A nanobody against a CUB domain of CUB and sushi domain-containing protein 1

Our target is a CUB domain of human CUB and sushi domain-containing protein 1.

The target sequence: CSGNFTQRRGTILSPGYPEPYGNNLNCIWKIIVTEGSGIQIQVISFATEQNWDSLEIHDGGDVTAPRLGSFSGTTVPALLNSTSNQLYLHFQSDISVAAAGFHLEYKTV

The starting nanobody, numbered sequentially rather than by an antibody scheme: QVQLQESGGGLVQAGGSLRLSCAASGSISSDNLVGWYRQAPGKQREFVAISYKTKIYYAGSVKGRFTISRDNAKNTVYLQMNSLEPEDTAVYYCNVIIEYIGYWGQGTQVTVSA

Folding the sequences together gives this model.
Amino acid sequence: CSGNFTQRRGTILSPGYPEPYGNNLNCIWKIIVTEGSGIQIQVISFATEQNWDSLEIHDGGDVTAPRLGSFSGTTVPALLNSTSNQLYLHFQSDISVAAAGFHLEYKTV
Amino acid sequence: QVQLQESGGGLVQAGGSLRLSCAASGSISSDNLVGWYRQAPGKQREFVAISYKTKIYYAGSVKGRFTISRDNAKNTVYLQMNSLEPEDTAVYYCNVIIEYIGYWGQGTQVTVSA
Repeated sequence: CSGNFTQRRGTILSPGYPEPYGNNLNCIWKIIVTEGSGIQIQVISFATEQNWDSLEIHDGGDVTAPRLGSFSGTTVPALLNSTSNQLYLHFQSDISVAAAGFHLEYKTV
Repeated sequence: QVQLQESGGGLVQAGGSLRLSCAASGSISSDNLVGWYRQAPGKQREFVAISYKTKIYYAGSVKGRFTISRDNAKNTVYLQMNSLEPEDTAVYYCNVIIEYIGYWGQGTQVTVSA
């Protein structure tokens, strides 16, 4: 449930979407677009177990980059914009109840 | 590049039915996720129905009333909407994901009057 995206646009789905994602997940996605460009994520749908399962998004190529946010539950901004040409997405789920997951689309801006 | 065209929307009385169609300009297979989403004025776009491989999923608010189907030979996705309620009023969008790229139609308005 990990991957690298280098295309100008793309789609990121939680494992098994639209079925509930599994437990004990540790998924990492990286988006790398043209230098000098940014990345916009459009959140098409988002549902995770509040406070237990989270998607962290970093504005850069790894976990040390500034964090755009940490998202769980169902209240998530519809759009997220990076300042760099890279995004690092890290989804973690624990041993407890899973939810429907998420459908994200990104494009170069 | 795949283009999607929705049709079949319109005005209908509560309790009525509509069938939405989404024609794709390119080939669609069972390995491509297809779905319907809707957006009411001032609200976020929400999931309605999704078909992927052998599996079909519905939002709780439409389960039992709406049916997604597809005709891959015609590259067309359908949404049969029965027992329509005023709360179903929205612009309905067709979505197809091909090789990780999401394609969307222009949307079709569905208005359900009391």

Every structure and binding effect here is a computed prediction, not an experimental finding.

We begin with the Tyr57Arg + Gly102Ile variant, which is a drop, predicted to bind far worse. In the parent, Tyr57 of CDR2 rests against target Pro18 and Glu19 and hydrogen-bonds to the glutamate, while the backbone of Gly102 in CDR3 bonds to target Arg9 and Thr11. The candidate has no reliable pose. A branched isoleucine might crowd that close backbone approach, but either substitution could be responsible.

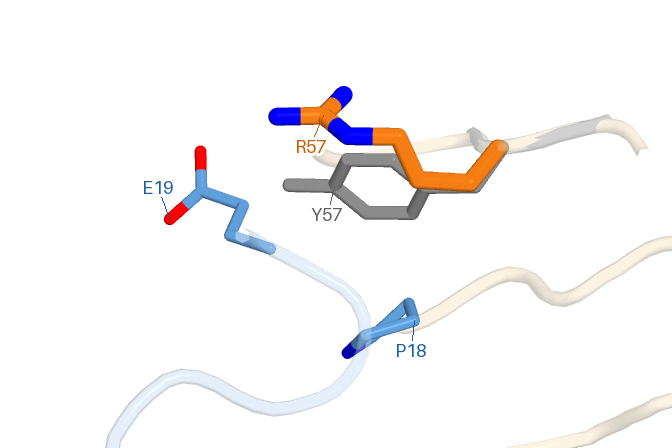
Tyr57Arg, laid onto the parent's pose near target Pro18 and Glu19, with the old side chain gray, the new one orange and target residues blue. Each close-up shows one of several predicted models, with close polar atoms joined by dashes; the text goes by what most predictions agree on, which may be fewer bonds.

For Tyr100Arg, the predicted call is better. Tyr100, in CDR3, holds target Thr11 through its backbone alone. Arginine keeps the backbone pairing and also reaches the target's first strand, lying against Phe5 and hydrogen-bonding to the backbone of Asn4. A long, flexible side chain with donors at its tip seems to suit that reach. This becomes the parent.

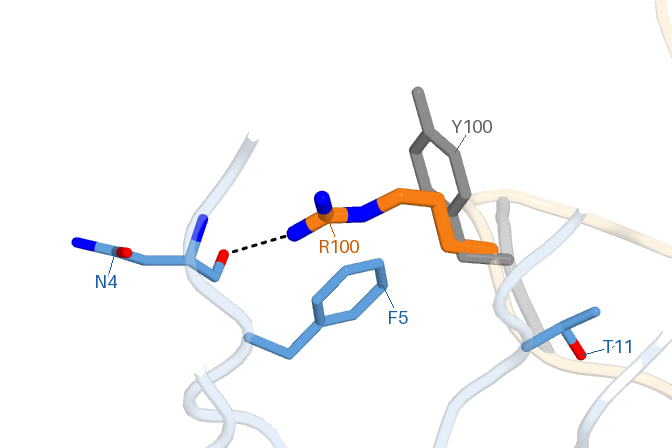
Tyr100Arg with target Asn4, Phe5 and Thr11.

As a variant of this parent, Leu33Ala is predicted to be a far weaker binder. Leu33, in CDR1, only grazes target Leu13 and Tyr17, yet with alanine the complex cannot be placed with confidence. Such light contacts hardly explain so large an effect, though the leucine's bulk may help shape the binding face.

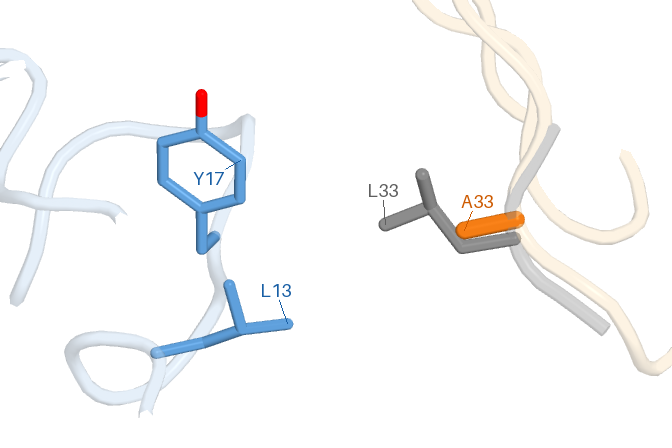
Leu33Ala with target Leu13 and Tyr17.

The Leu33Trp + Arg100Leu variant is expected to bind worse. Tryptophan settles against target Leu13 and Pro18, and framework Phe47 also reaches Pro18. Leu100, however, keeps only the backbone bonds to target Thr11. The binder also loses Ile50's contact with Tyr17, Ile97's with Leu13, and Lys55's salt bridge to Glu19. The large ring may displace its neighbors, but we cannot separate that from losing the arginine.

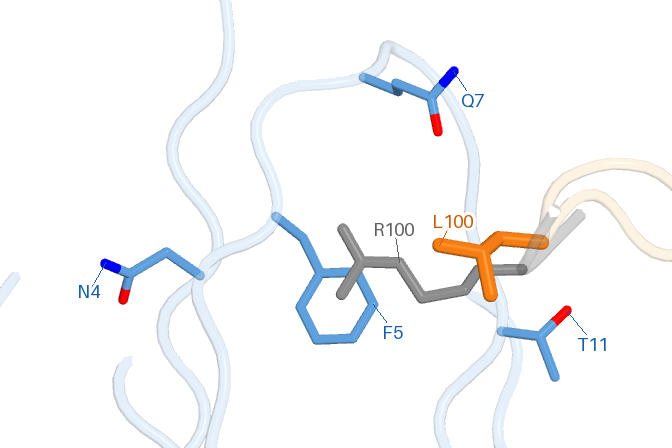
Arg100Leu with target Asn4, Phe5, Gln7 and Thr11.

Ile97Val + Ile101Thr is a drop, with far worse predicted binding. In the parent's CDR3, Ile97 covers target Thr11 and Leu13, and Ile101 leans on target Arg9. Both substitutions remove nonpolar surface, which may be why no dependable pose emerges.

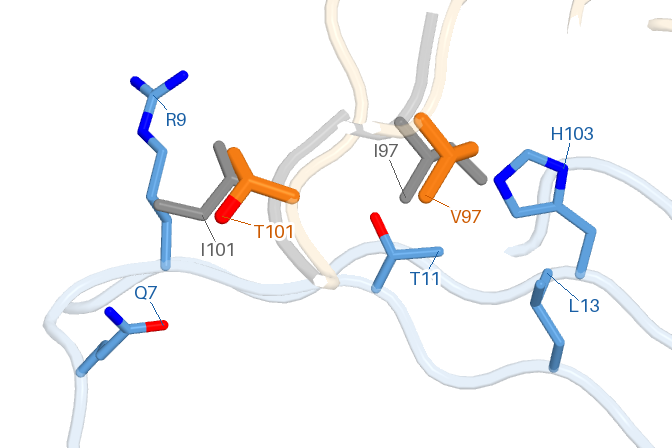
Ile97Val + Ile101Thr with target Gln7, Arg9, Thr11, Leu13 and His103.

On Ile50Val + Arg100Ala, the computed call is worse. Valine in CDR2 still meets target Tyr17 and Pro18, and binder Tyr57 picks up target Pro20. Alanine keeps the backbone bonds to target Thr11 but cannot reach Asn4 or Phe5, and binder Gly102 loses its bond to Thr11. The missing arginine is the likelier cause, although it is not isolated here.

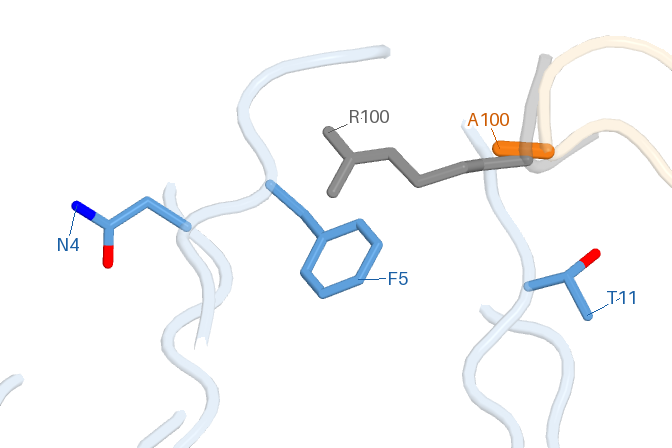
Arg100Ala with target Asn4, Phe5 and Thr11.

Compared with the parent, Leu33Tyr + Tyr57Thr is modelled as a stronger binder. Where leucine barely reached, Tyr33 sits against target Leu13 and hydrogen-bonds to the backbone of Tyr17. Tyrosine offers a ring for the nonpolar neighbor and a hydroxyl for the polar one. The smaller Thr57 preserves the contacts with target Pro18 and Glu19, hydrogen bond included, and binder Phe47 now touches Pro18. The pair shares the credit and goes forward.

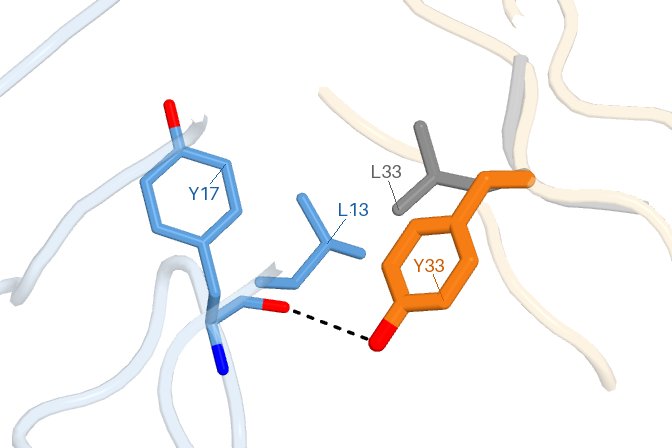
Leu33Tyr with target Leu13 and Tyr17.

The Lys55His + Ile97Val variant is predicted to bind far worse. Lys55, in CDR2, forms a salt bridge with target Glu19, whereas the shorter, mostly neutral histidine makes no lasting contact. Valine keeps target Thr11 but falls short of Leu13. Binder Tyr33 also loses its hydrogen bond, and framework Trp104 no longer nestles against target Glu105. Both substitutions plausibly cost something.

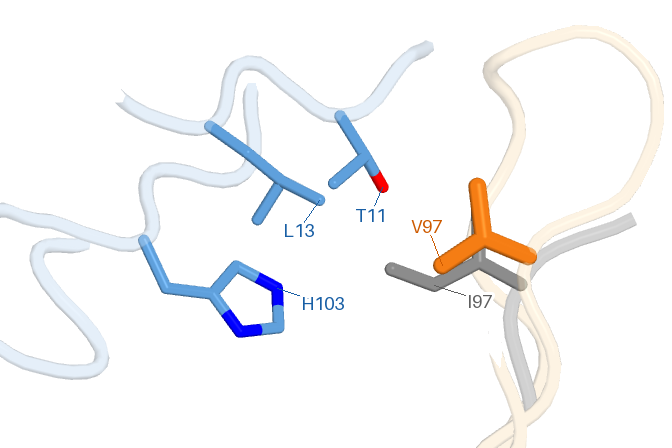
Ile97Val with target Thr11, Leu13 and His103.

Ile101Asn is a drop, expected to bind worse. Asparagine still lies against target Arg9, so the contacts alone do not explain the result. Perhaps the hydrocarbon stretch of that arginine is better covered by a nonpolar side chain than by an amide.

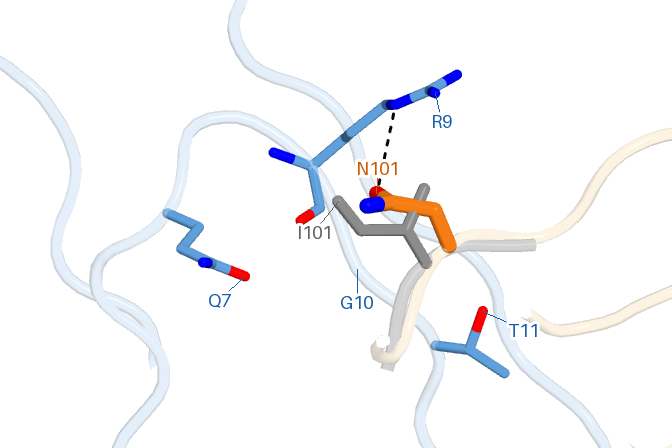
Ile101Asn with target Gln7, Arg9, Gly10 and Thr11.

For Lys55Arg + Gly102Ser, the prediction is better binding. Arg55 stays against target Glu19 but exchanges the salt bridge for a hydrogen bond to the backbone of Gly16. Ser102 retains glycine's backbone bonds to target Arg9 and Thr11, adds hydrogen bonds to Thr11, His103 and Glu105, and fits against Glu105. A small hydroxyl seems well matched to this polar patch. Binder Arg100 also gains a backbone bond to Thr11. We cannot apportion the gain, and both substitutions enter the parent.

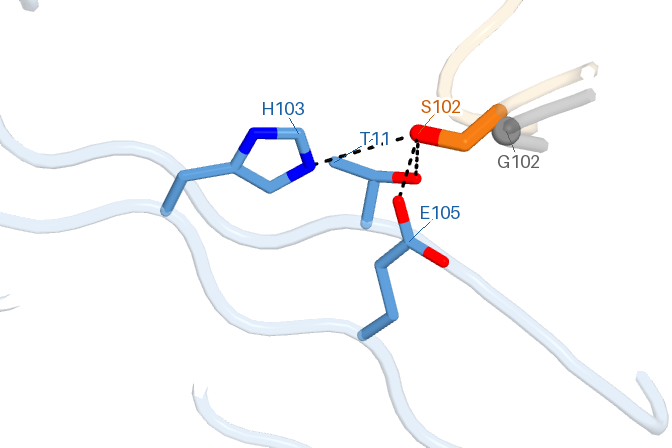
Gly102Ser with target Thr11, His103 and Glu105.

Against the new parent, Ile56Arg + Ile101His is computed to be a far weaker binder. Position 56 in CDR2 has no persistent target contact with either residue. His101 keeps isoleucine's contact with target Arg9 and adds contact and a hydrogen bond with Gln7, while binder Arg55 loses its bond to Gly16. The new bond evidently does not compensate, and the contacts leave the size of the loss unexplained.

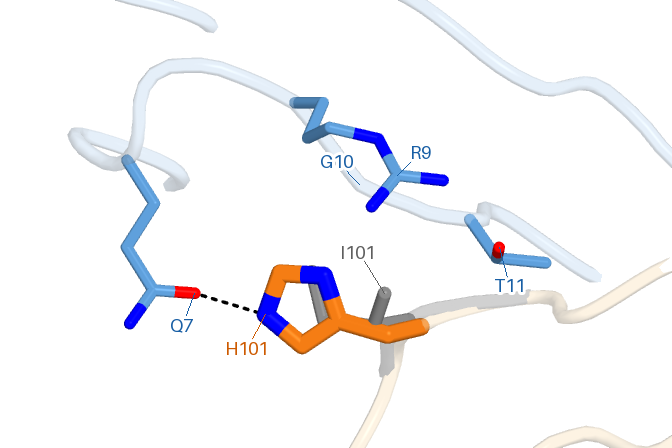
Ile101His with target Gln7, Arg9, Gly10 and Thr11.

The Ile97Tyr variant is predicted to bind far worse. Isoleucine fits against target Thr11 and Leu13, and with tyrosine there is no trustworthy pose. The ring is probably too large for the space. Since both valine-bearing candidates also fare badly, albeit with other substitutions present, this site seems particular about size.

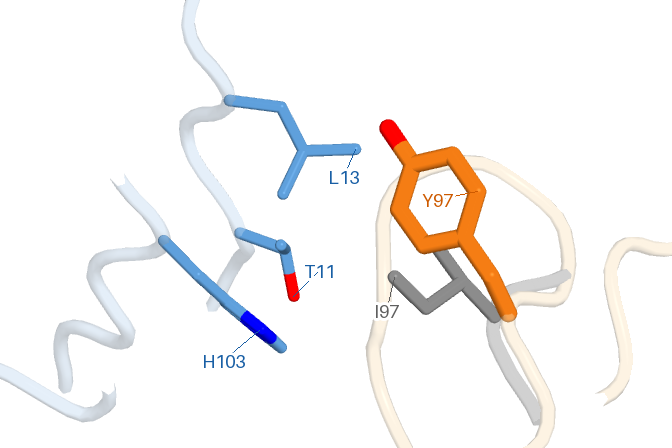
Ile97Tyr with target Thr11, Leu13 and His103.

Val34Ala + Ile50Met brings no gain and no loss in predicted binding. Position 34 in CDR1 stays clear of the target. Methionine keeps target Pro18 but gives up Tyr17, and binder Tyr33 loses its hydrogen bond, so those lost contacts appear dispensable in this setting. The parent stays.

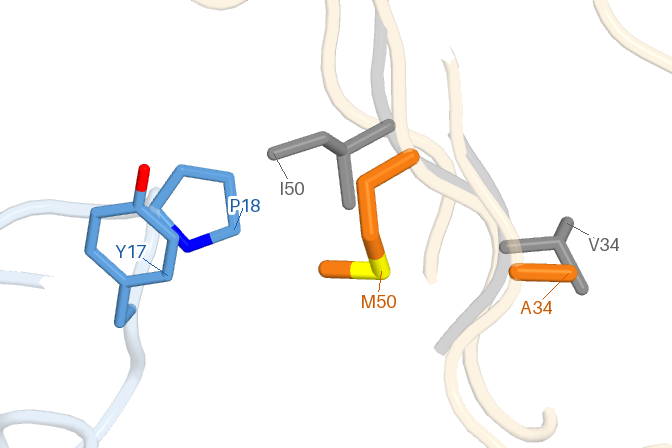
Val34Ala + Ile50Met with target Tyr17 and Pro18.

For Val34Ala alone, the computed call is no real difference, and we again keep the parent. Neither valine nor alanine engages the target. This suggests that the methionine just before was also roughly neutral, with no opposing effects cancelling.

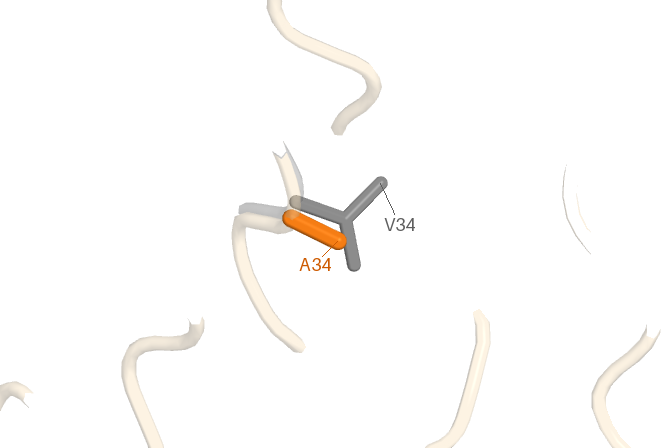
Val34Ala, with no target residue close enough to be drawn.

As a variant of the parent, Arg55Tyr + Ile101Glu is expected to be a far weaker binder. Tyrosine loses the arginine's hold on target Gly16 and Glu19. Glu101 stays against target Arg9 and forms a salt bridge with it, but binder Ile97 slips off Thr11. An exposed charge pair often earns little because both partners must shed water, and here it does not rescue the candidate.

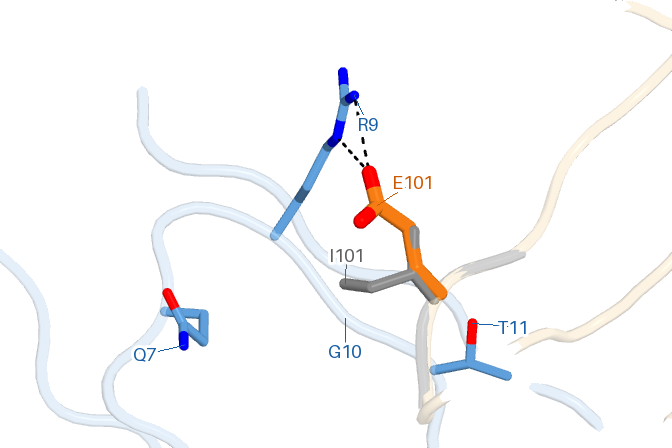
Ile101Glu with target Gln7, Arg9, Gly10 and Thr11.

The Tyr33Asn + Ile56Phe variant is modelled to bind worse. Asparagine only brushes target Leu13 and Tyr17, giving up the tyrosine's close fit and hydrogen bond. Phe56, like isoleucine, finds no stable partner. Binder Arg55 loses its bond to target Gly16, and Thr57 fits less closely against Glu19. The lost ring may matter, as may a disturbed CDR2.

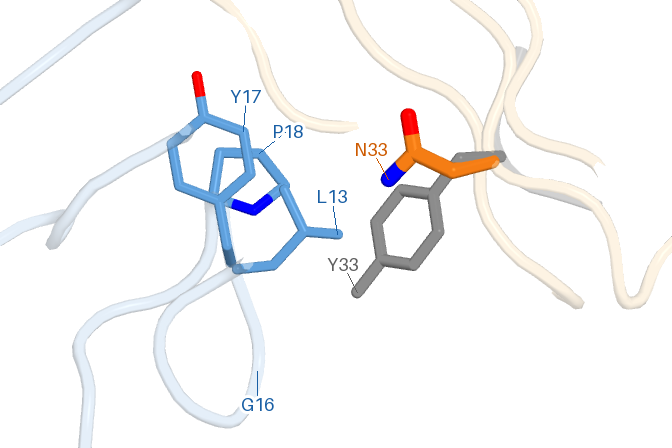
Tyr33Asn with target Leu13, Gly16, Tyr17 and Pro18.

Ile56Lys + Thr57Met is a drop, predicted to bind far worse. Methionine still touches target Pro18 and Glu19 but lacks threonine's hydroxyl and its hydrogen bond. Lys56 makes no steady contact, and binder Arg55 trades its Gly16 bond for a salt bridge with Glu19. That Gly16 bond disappears in every candidate that replaces Ile56, hinting that the isoleucine supports the loop, although it is never changed alone.

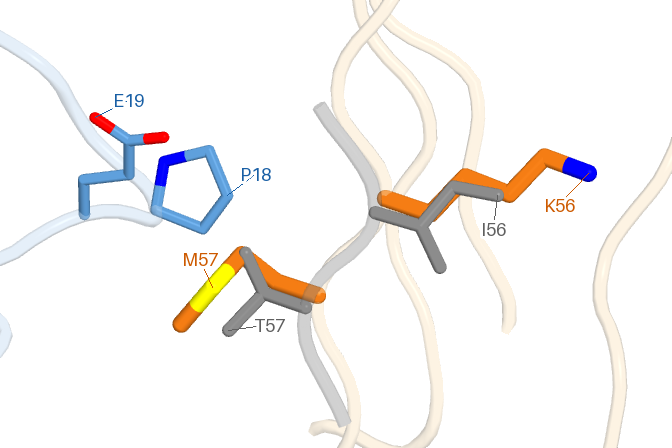
Ile56Lys + Thr57Met with target Pro18 and Glu19.

The best design overall thus carries Leu33Tyr + Lys55Arg + Tyr57Thr + Tyr100Arg + Gly102Ser. It is predicted to bind far better than the start, with moderate confidence in the modelled interface.

Its sequence: QVQLQESGGGLVQAGGSLRLSCAASGSISSDNYVGWYRQAPGKQREFVAISYKTRITYAGSVKGRFTISRDNAKNTVYLQMNSLEPEDTAVYYCNVIIERISYWGQGTQVTVSA

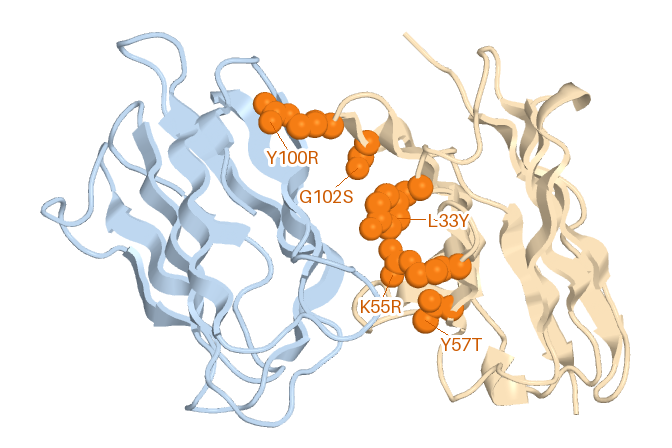
The final complex, with the target pale blue, the binder pale orange and side chains that differ from the start as orange spheres.

So what does this target want? Along its strands, the predictions favor a CDR3 whose backbone bonds to target Arg9 and Thr11. They favor arginine at binder position 100 to reach Asn4 and Phe5, the one gain traced to a single substitution. They also favor isoleucine at 97 over Thr11 and Leu13, a nonpolar isoleucine at 101 against Arg9, and a small serine at 102 among Thr11, His103 and Glu105. Framework Tyr37 and Trp104, never varied, flank target Ile44, with Tyr37 bonding to Tyr17 and His103, and Trp104 to Glu105.

Around the target's loop from Gly16 to Glu19, the predictions favor tyrosine at binder position 33, a long, positively charged side chain at 55, and a hydroxyl at 57 for Glu19. Nonpolar residues at 47 and 50 cover Pro18, with methionine tolerated at 50, as is alanine at 34.

The predictions argue against small residues at 33, resizing Ile97 and making 101 polar. With less certainty, because these changes come in pairs, they also discourage rings at 55, bulk at 102, and replacing Arg100 or Ile56. A new hydrogen bond or salt bridge is not enough if the surrounding fit is lost.